Substitutions in a helical minibinder against a PilZ domain-containing protein

Target, a PilZ domain-containing protein from Paracoccaceae: MPQMPNEEETRVPLRKSCTLHYPGGILAAETFNISQKGVGIELPSGSQWLNPAAIQSVSIREIGVFDVSVRWKRGTRVGLSFRSQAPAQQTLDSYL

Starting binder, 81 residues: SIILRIIYKILKKEYLKVNKAYDYVDKKMNYVLKKLEELKGEESEEKKILKKIESILTKELEFLEKEMRKLHELMMIVKNQ

The site comprised the target's N-terminal loop around T10, R11 and P13, strands bearing F32, R71, R74 and R77, and the end of the chain at Y95 and L96. The binder met it with two helices. Helix 1 ran along the loop toward R71 and R74, while helix 2 reached R77, P13 and the chain end.

Target and binder were modeled together, so all structures and binding outcomes here are predictions, not measurements. Each step altered the best design so far, called the template. All substitutions are in the binder.

Step 1. D26Y was predicted to be severely damaging. In the template, D26 on helix 1 formed salt bridges with target R11, R71 and R74, and the variant could not be placed on the target with confidence. Tyrosine probably suited this arginine cluster poorly because it removed a negative charge and added a bulky ring.

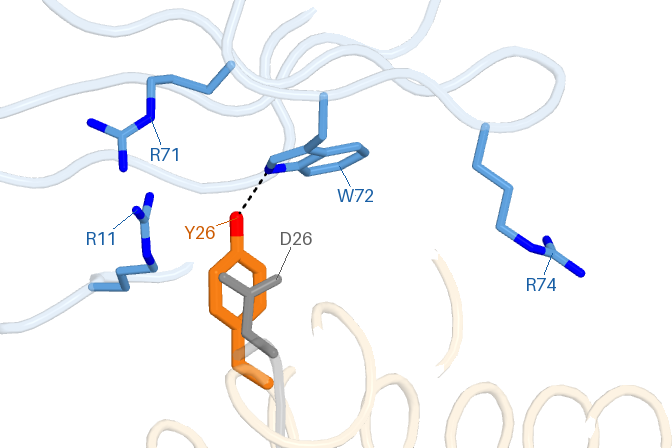
D26Y beside target R11, R71, W72 and R74, with the old side chain in gray, the new one in orange and target residues in blue. In every panel, a dashed line is a polar contact in that particular model; the discussion ignores those that don't recur across predictions.

Step 2. Y22E/D26R/R69Q gave a far poorer predicted binder, with no reliable complex. Binder Y22 had lain against target R11, and binder R69 on helix 2 had hydrogen-bonded to the backbone of target P13 and F32. Putting a positive charge among the target arginines at position 26 was a plausible cause, although the three changes could not be separated.

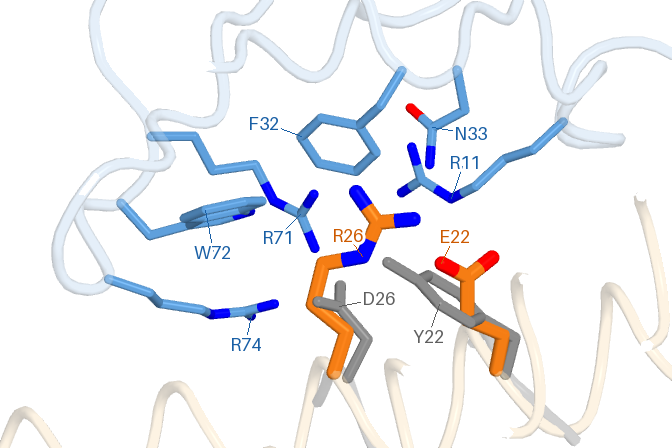
D26R and Y22E superposed on the template's pose, near target R11, F32, R71 and R74.

Step 3. With Y15F/Y24F/N30D, predicted binding was greatly improved, and the variant became the template. Binder F15 kept the tyrosine's packing against target T10, P13 and L96 while giving up its hydrogen bond to the R11 backbone. Position 24 made no lasting contact in either form. Binder N30 had hydrogen-bonded to target R74, whereas D30 formed salt bridges with both R71 and R74. The added charge pairing offered a likely explanation, but none of these substitutions was tested alone.

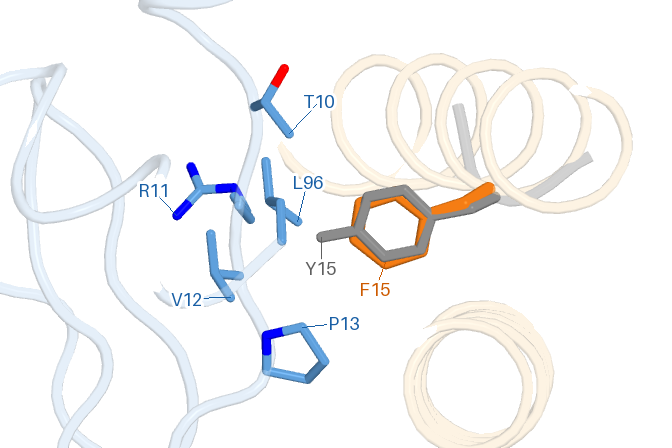
Y15F with target T10, R11, V12, P13 and L96.

Step 4. Predicted binding fell sharply with Y8V/N19L/D30R, and the binder's placement became uncertain. On helix 1, Y8 had touched target L96 and hydrogen-bonded to its backbone, while N19 had packed against target T10 and R11 and bonded to the R11 backbone. Neither valine nor leucine has a side chain capable of such bonds, and R30 reversed the charge facing target R71 and R74. Any of these changes could have contributed.

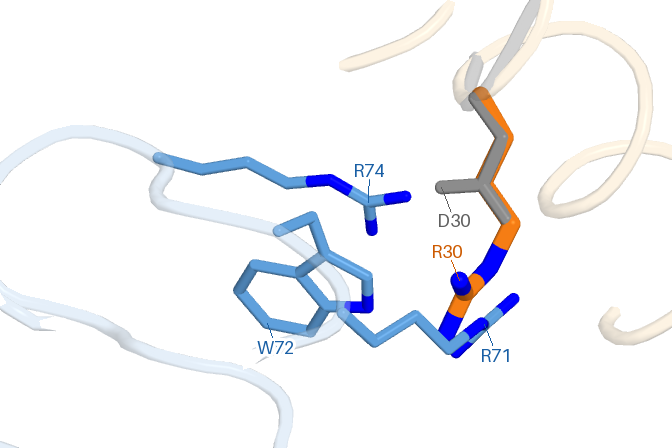
D30R superposed on the template's pose, near target R71, W72 and R74.

Step 5. N19S/D26Y/R69Y was a much poorer predicted binder and yielded no dependable model of the complex. Serine shortened the side chain that had reached the target R11 backbone, and tyrosine replaced the arginine that had bonded to the P13 and F32 backbone. Since D26Y alone had a similar effect in step 1, the result said little about the other two substitutions.

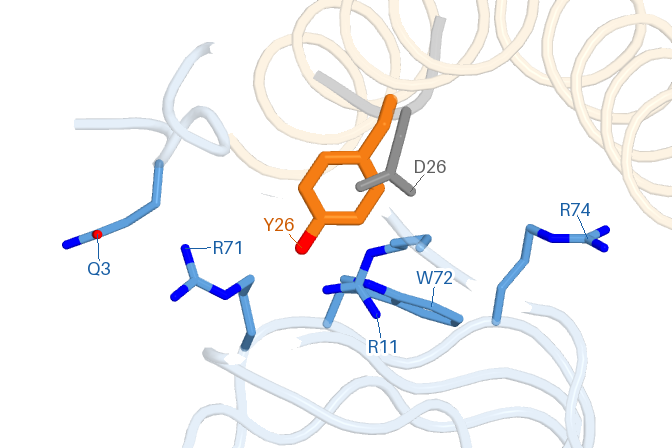
D26Y with target Q3, R11, R71, W72 and R74.

Step 6. F15L/D26W/K79R was predicted to be highly damaging. Binder L15 touched target T10 and V12 but no longer P13 or L96, and W26 found no steady partner in place of the aspartate's salt bridges. On helix 2, K79 had bonded to the backbone of target L96, while R79 bonded to that of D93. Binder K12 gained contact with target T10, but binder N19, D30 and R69 lost contacts with T10, R71 and P13, respectively, suggesting a disturbance across the interface.

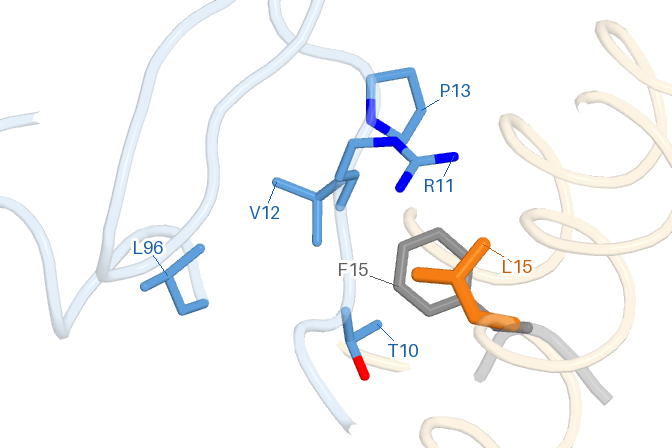
F15L with target T10, R11, V12, P13 and L96.

Step 7. K28I reduced predicted binding. Neither residue at this helix 1 position made steady contact with the target. Elsewhere, binder D30 lost its salt bridge to target R74, while binder K12 paired with target E7 and binder E65 touched target F32. The lost bridge may have mattered, but the contacts did not explain how the substitution acted.

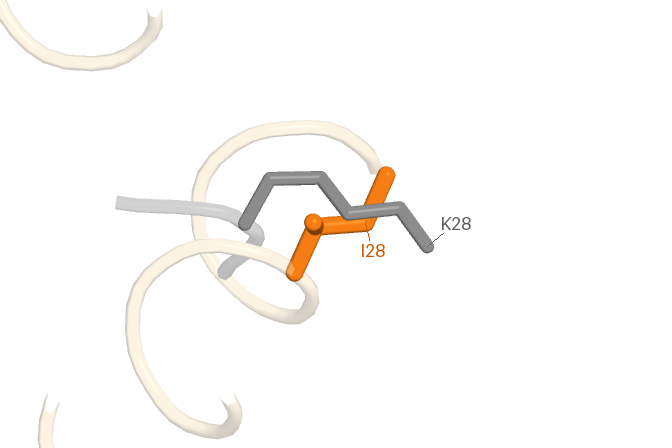
K28I, with no target residue near enough to be drawn.

Step 8. For M29R/D30Q/L61M, predicted binding was greatly reduced, and no trustworthy pose emerged. Binder M29 had rested against target R74, D30 had paired with R71 and R74, and L61 on helix 2 had only grazed R74. Adding a positive charge while removing a negative one probably made this surface less suited to the arginines, although the individual effects were unresolved.

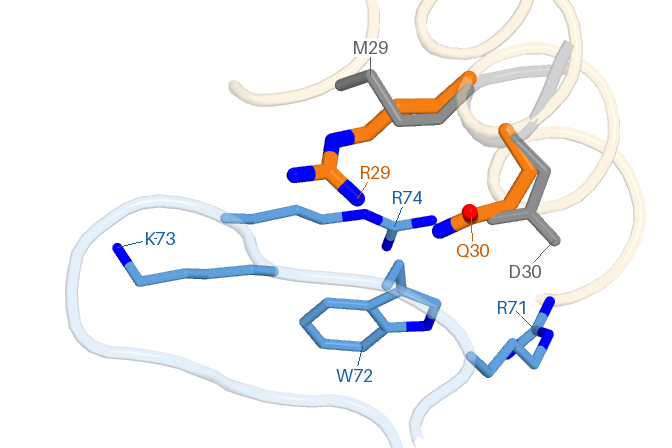
D30Q and M29R superposed on the template's pose, near target R71, W72, K73 and R74.

Step 9. L16V produced a poorer predicted binder. L16 on helix 1 had packed against target T10, and valine made no persistent contact. Binder R69 also lost its bond to the target P13 backbone, though binder E65 gained contact with F32. Valine was probably too short to reach the loop, and it is also less favorable in a helix than leucine.

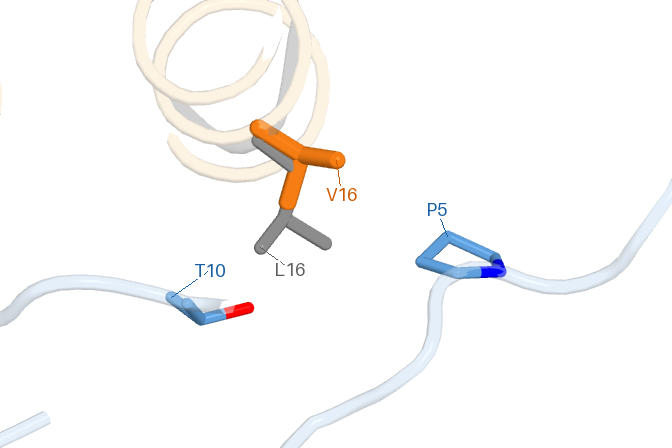
L16V with target P5 and T10.

Step 10. H72W was predicted to be damaging. Tryptophan on helix 2 retained the histidine's packing against target V12 and P13 but not its hydrogen bond to the Y95 backbone. Binder F15 also parted from target L96, and binder M76 from both Y95 and L96. The larger ring may have pushed the target's chain end away.

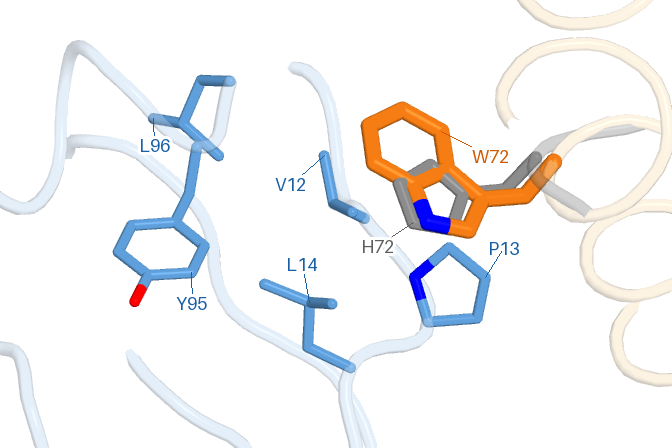
H72W with target V12, P13, L14, Y95 and L96.

Step 11. N19I/M29T/D30Q left predicted binding far below that of the template, without a credible bound arrangement. Isoleucine could not reproduce the N19 hydrogen bond to the target R11 backbone, threonine offered less reach than M29 toward target R74, and glutamine lacked the charge of D30. As in step 8, D30Q came with other changes, so its own cost remained unknown.

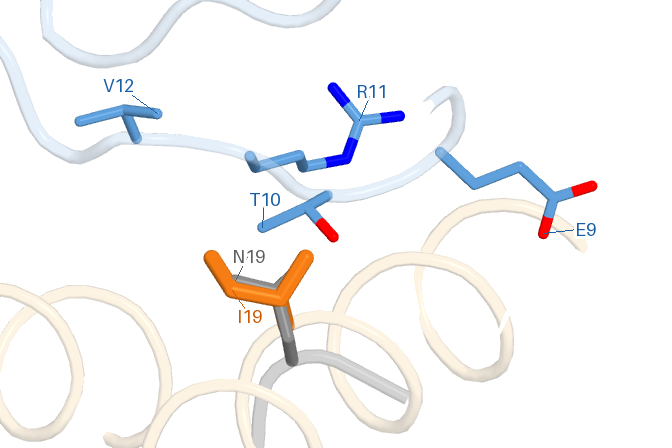
N19I superposed on the template's pose, near target E9, T10, R11 and V12.

Step 12. D26W on its own was predicted to be very damaging, and the complex could not be modeled with confidence. Like tyrosine, tryptophan put a large neutral ring where a small acid had bridged target R11, R71 and R74. Aromatic rings can stack on arginine, but here that apparently did not replace charge pairing. This substitution could by itself have accounted for step 6.

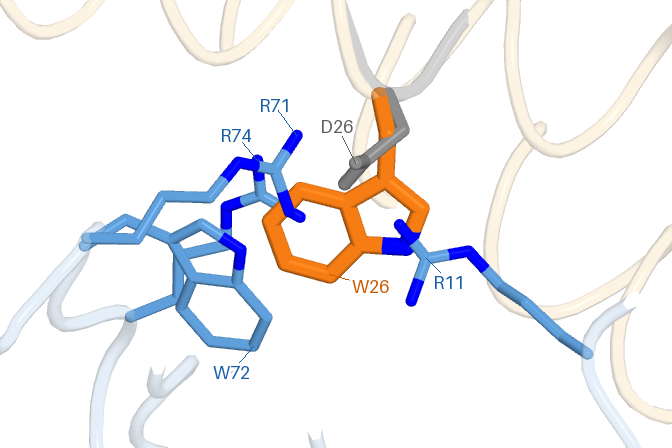
D26W superposed on the template's pose, near target R11, R71, W72 and R74.

Step 13. L33E was predicted to be advantageous and was carried into the template. Leucine had simply packed against target R74, whereas glutamate formed a salt bridge with it. Binder D26, D30 and E33 now lined one face of helix 1 on successive turns. As a single substitution, this gave direct support to the inference that the R74 region favored negative charge.

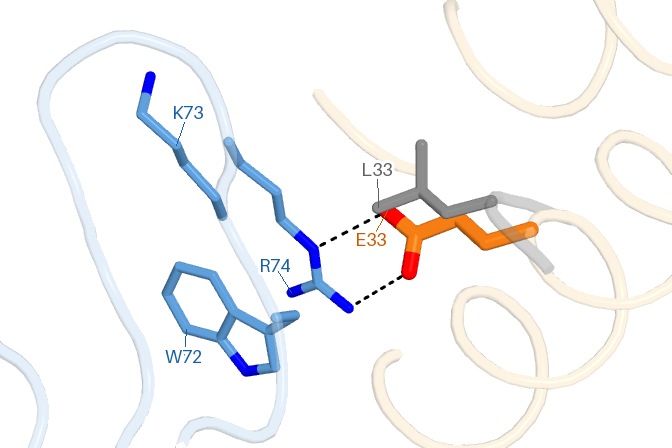
L33E with target W72, K73 and R74.

Step 14. Y22R made a far poorer predicted binder, whose position on the target was uncertain. The tyrosine ring had lain against target R11. Arginine removed that aromatic surface and brought a like charge to the same spot, and either effect could have unsettled the interface.

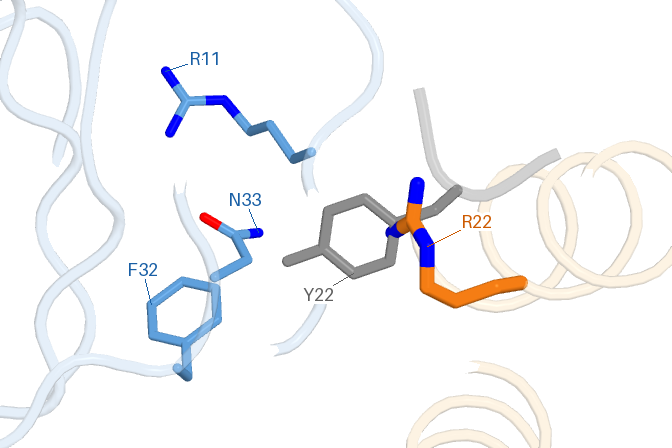
Y22R with target R11, F32 and N33.

Step 15. R69V was predicted to be tolerated, leaving binding about the same, and the template kept R69. The arginine had hydrogen-bonded to the backbone of target P13 and F32, but it also lay against the like-charged target R15. Valine merely packed on P13. Relief of repulsion may have offset the lost bonds, which appeared dispensable despite how well connected the arginine looked.

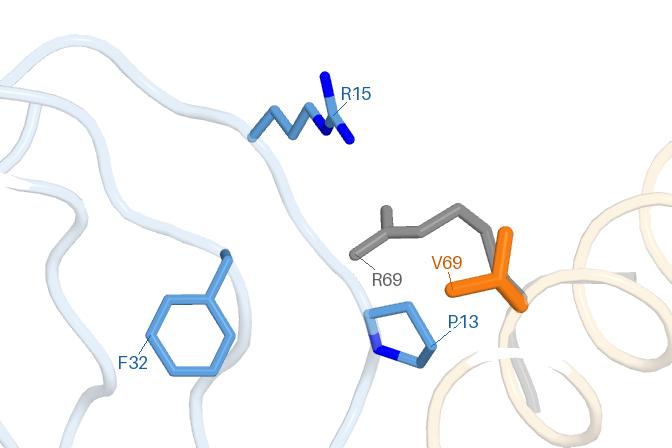
R69V with target P13, R15 and F32.

Step 16. Predicted binding was greatly reduced by E65T. The glutamate on helix 2 had formed a salt bridge with target R77, which the short, neutral threonine scarcely reached. Binder R69 also lost its bond to the target F32 backbone. The charge pair probably anchored this part of helix 2.

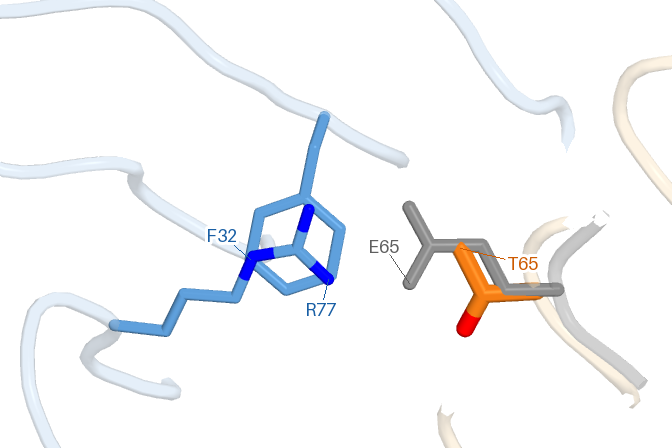
E65T with target F32 and R77.

Step 17. F15S was predicted to be strongly damaging. Phenylalanine had packed against target P13 and L96, and serine held no steady contact. Binder Y8 and H72 also lost their bonds to the backbone of target L96 and Y95, respectively, and binder L16 left target T10. A large nonpolar ring seemed to support the surrounding contacts by filling the space between the target's loop and chain end.

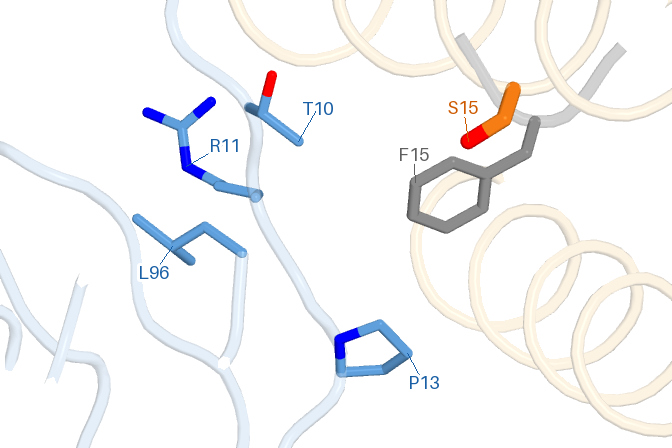
F15S with target T10, R11, P13 and L96.

Step 18. K20M/E33A/R69A was a much poorer predicted binder, with no well-defined pose. Binder K20 had only brushed target M4. The alanines removed the E33 salt bridge to target R74 and the R69 bonds to the P13 and F32 backbone. Earlier templates had formed complexes without E33, and valine had been tolerated at 69, so the lost contacts did not readily explain so large a decline.

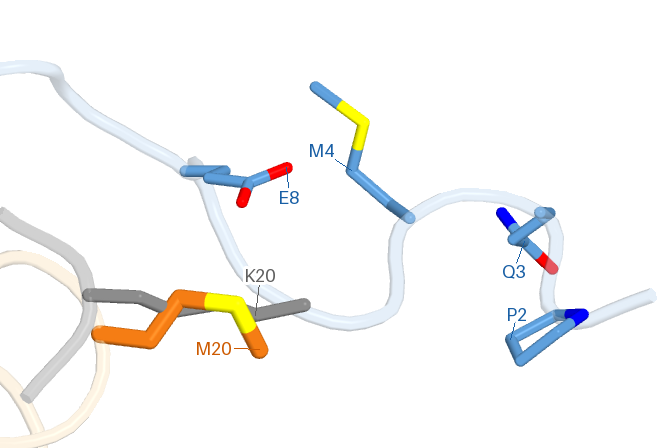
K20M with target P2, Q3, M4 and E8.

Step 19. D26S greatly reduced predicted binding. Serine hydrogen-bonded to target R74 but could not replace the salt bridges to R11, R71 and R74. Binder D23 lost its own bridge to R11, and binder Y8 and F15 lost contacts with target L96, while binder K20 gained one with target P5. Because a small neutral residue was also costly, the missing charge explained the results at position 26 better than bulk alone.

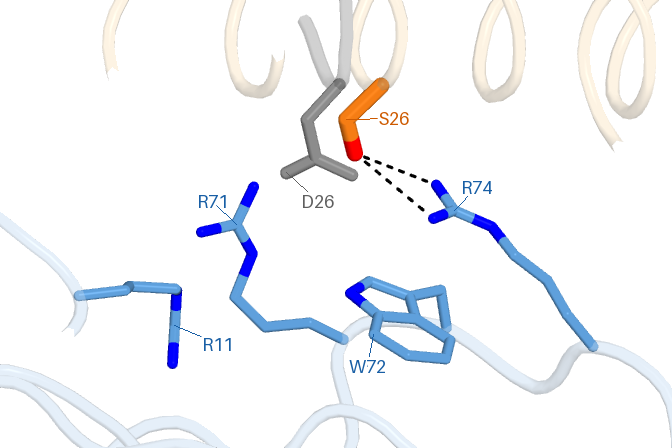
D26S with target R11, R71, W72 and R74.

The best design overall came from step 13 and carried Y15F/Y24F/N30D/L33E. It was a far better predicted binder than the starting design, and its interface was modeled with confidence.

Final binder: SIILRIIYKILKKEFLKVNKAYDFVDKKMDYVEKKLEELKGEESEEKKILKKIESILTKELEFLEKEMRKLHELMMIVKNQ

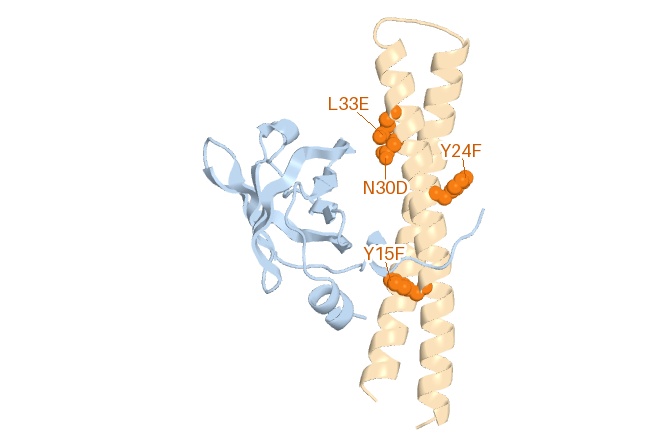
The final complex, with the target in pale blue, the binder in pale orange and side chains that differ from the start as orange spheres.

Above all, the predictions favored acidic binder residues facing the target's arginines: D26 amid R11, R71 and R74, E65 opposite R77, and E33 beside R74. Binder D30 and D23 fitted the same pattern, though neither was tested alone. Around the target's loop and chain end, the models favored closely fitting side chains: an aromatic ring at 15 against P13 and L96, leucine at 16 against T10, tyrosine at 22 against R11, and histidine at 72 bonding to the Y95 backbone. Binder Y8, N19, M29, M76 and K79 added contacts whose individual value was not established, while position 69 accepted valine as well as arginine.

The predictions argued against neutralizing 26 or 65, adding positive charge near the target arginines, shrinking 15 or 16, and enlarging 72 to tryptophan. They also disfavored isoleucine at 28, a reminder that a position without target contacts was not necessarily free to change.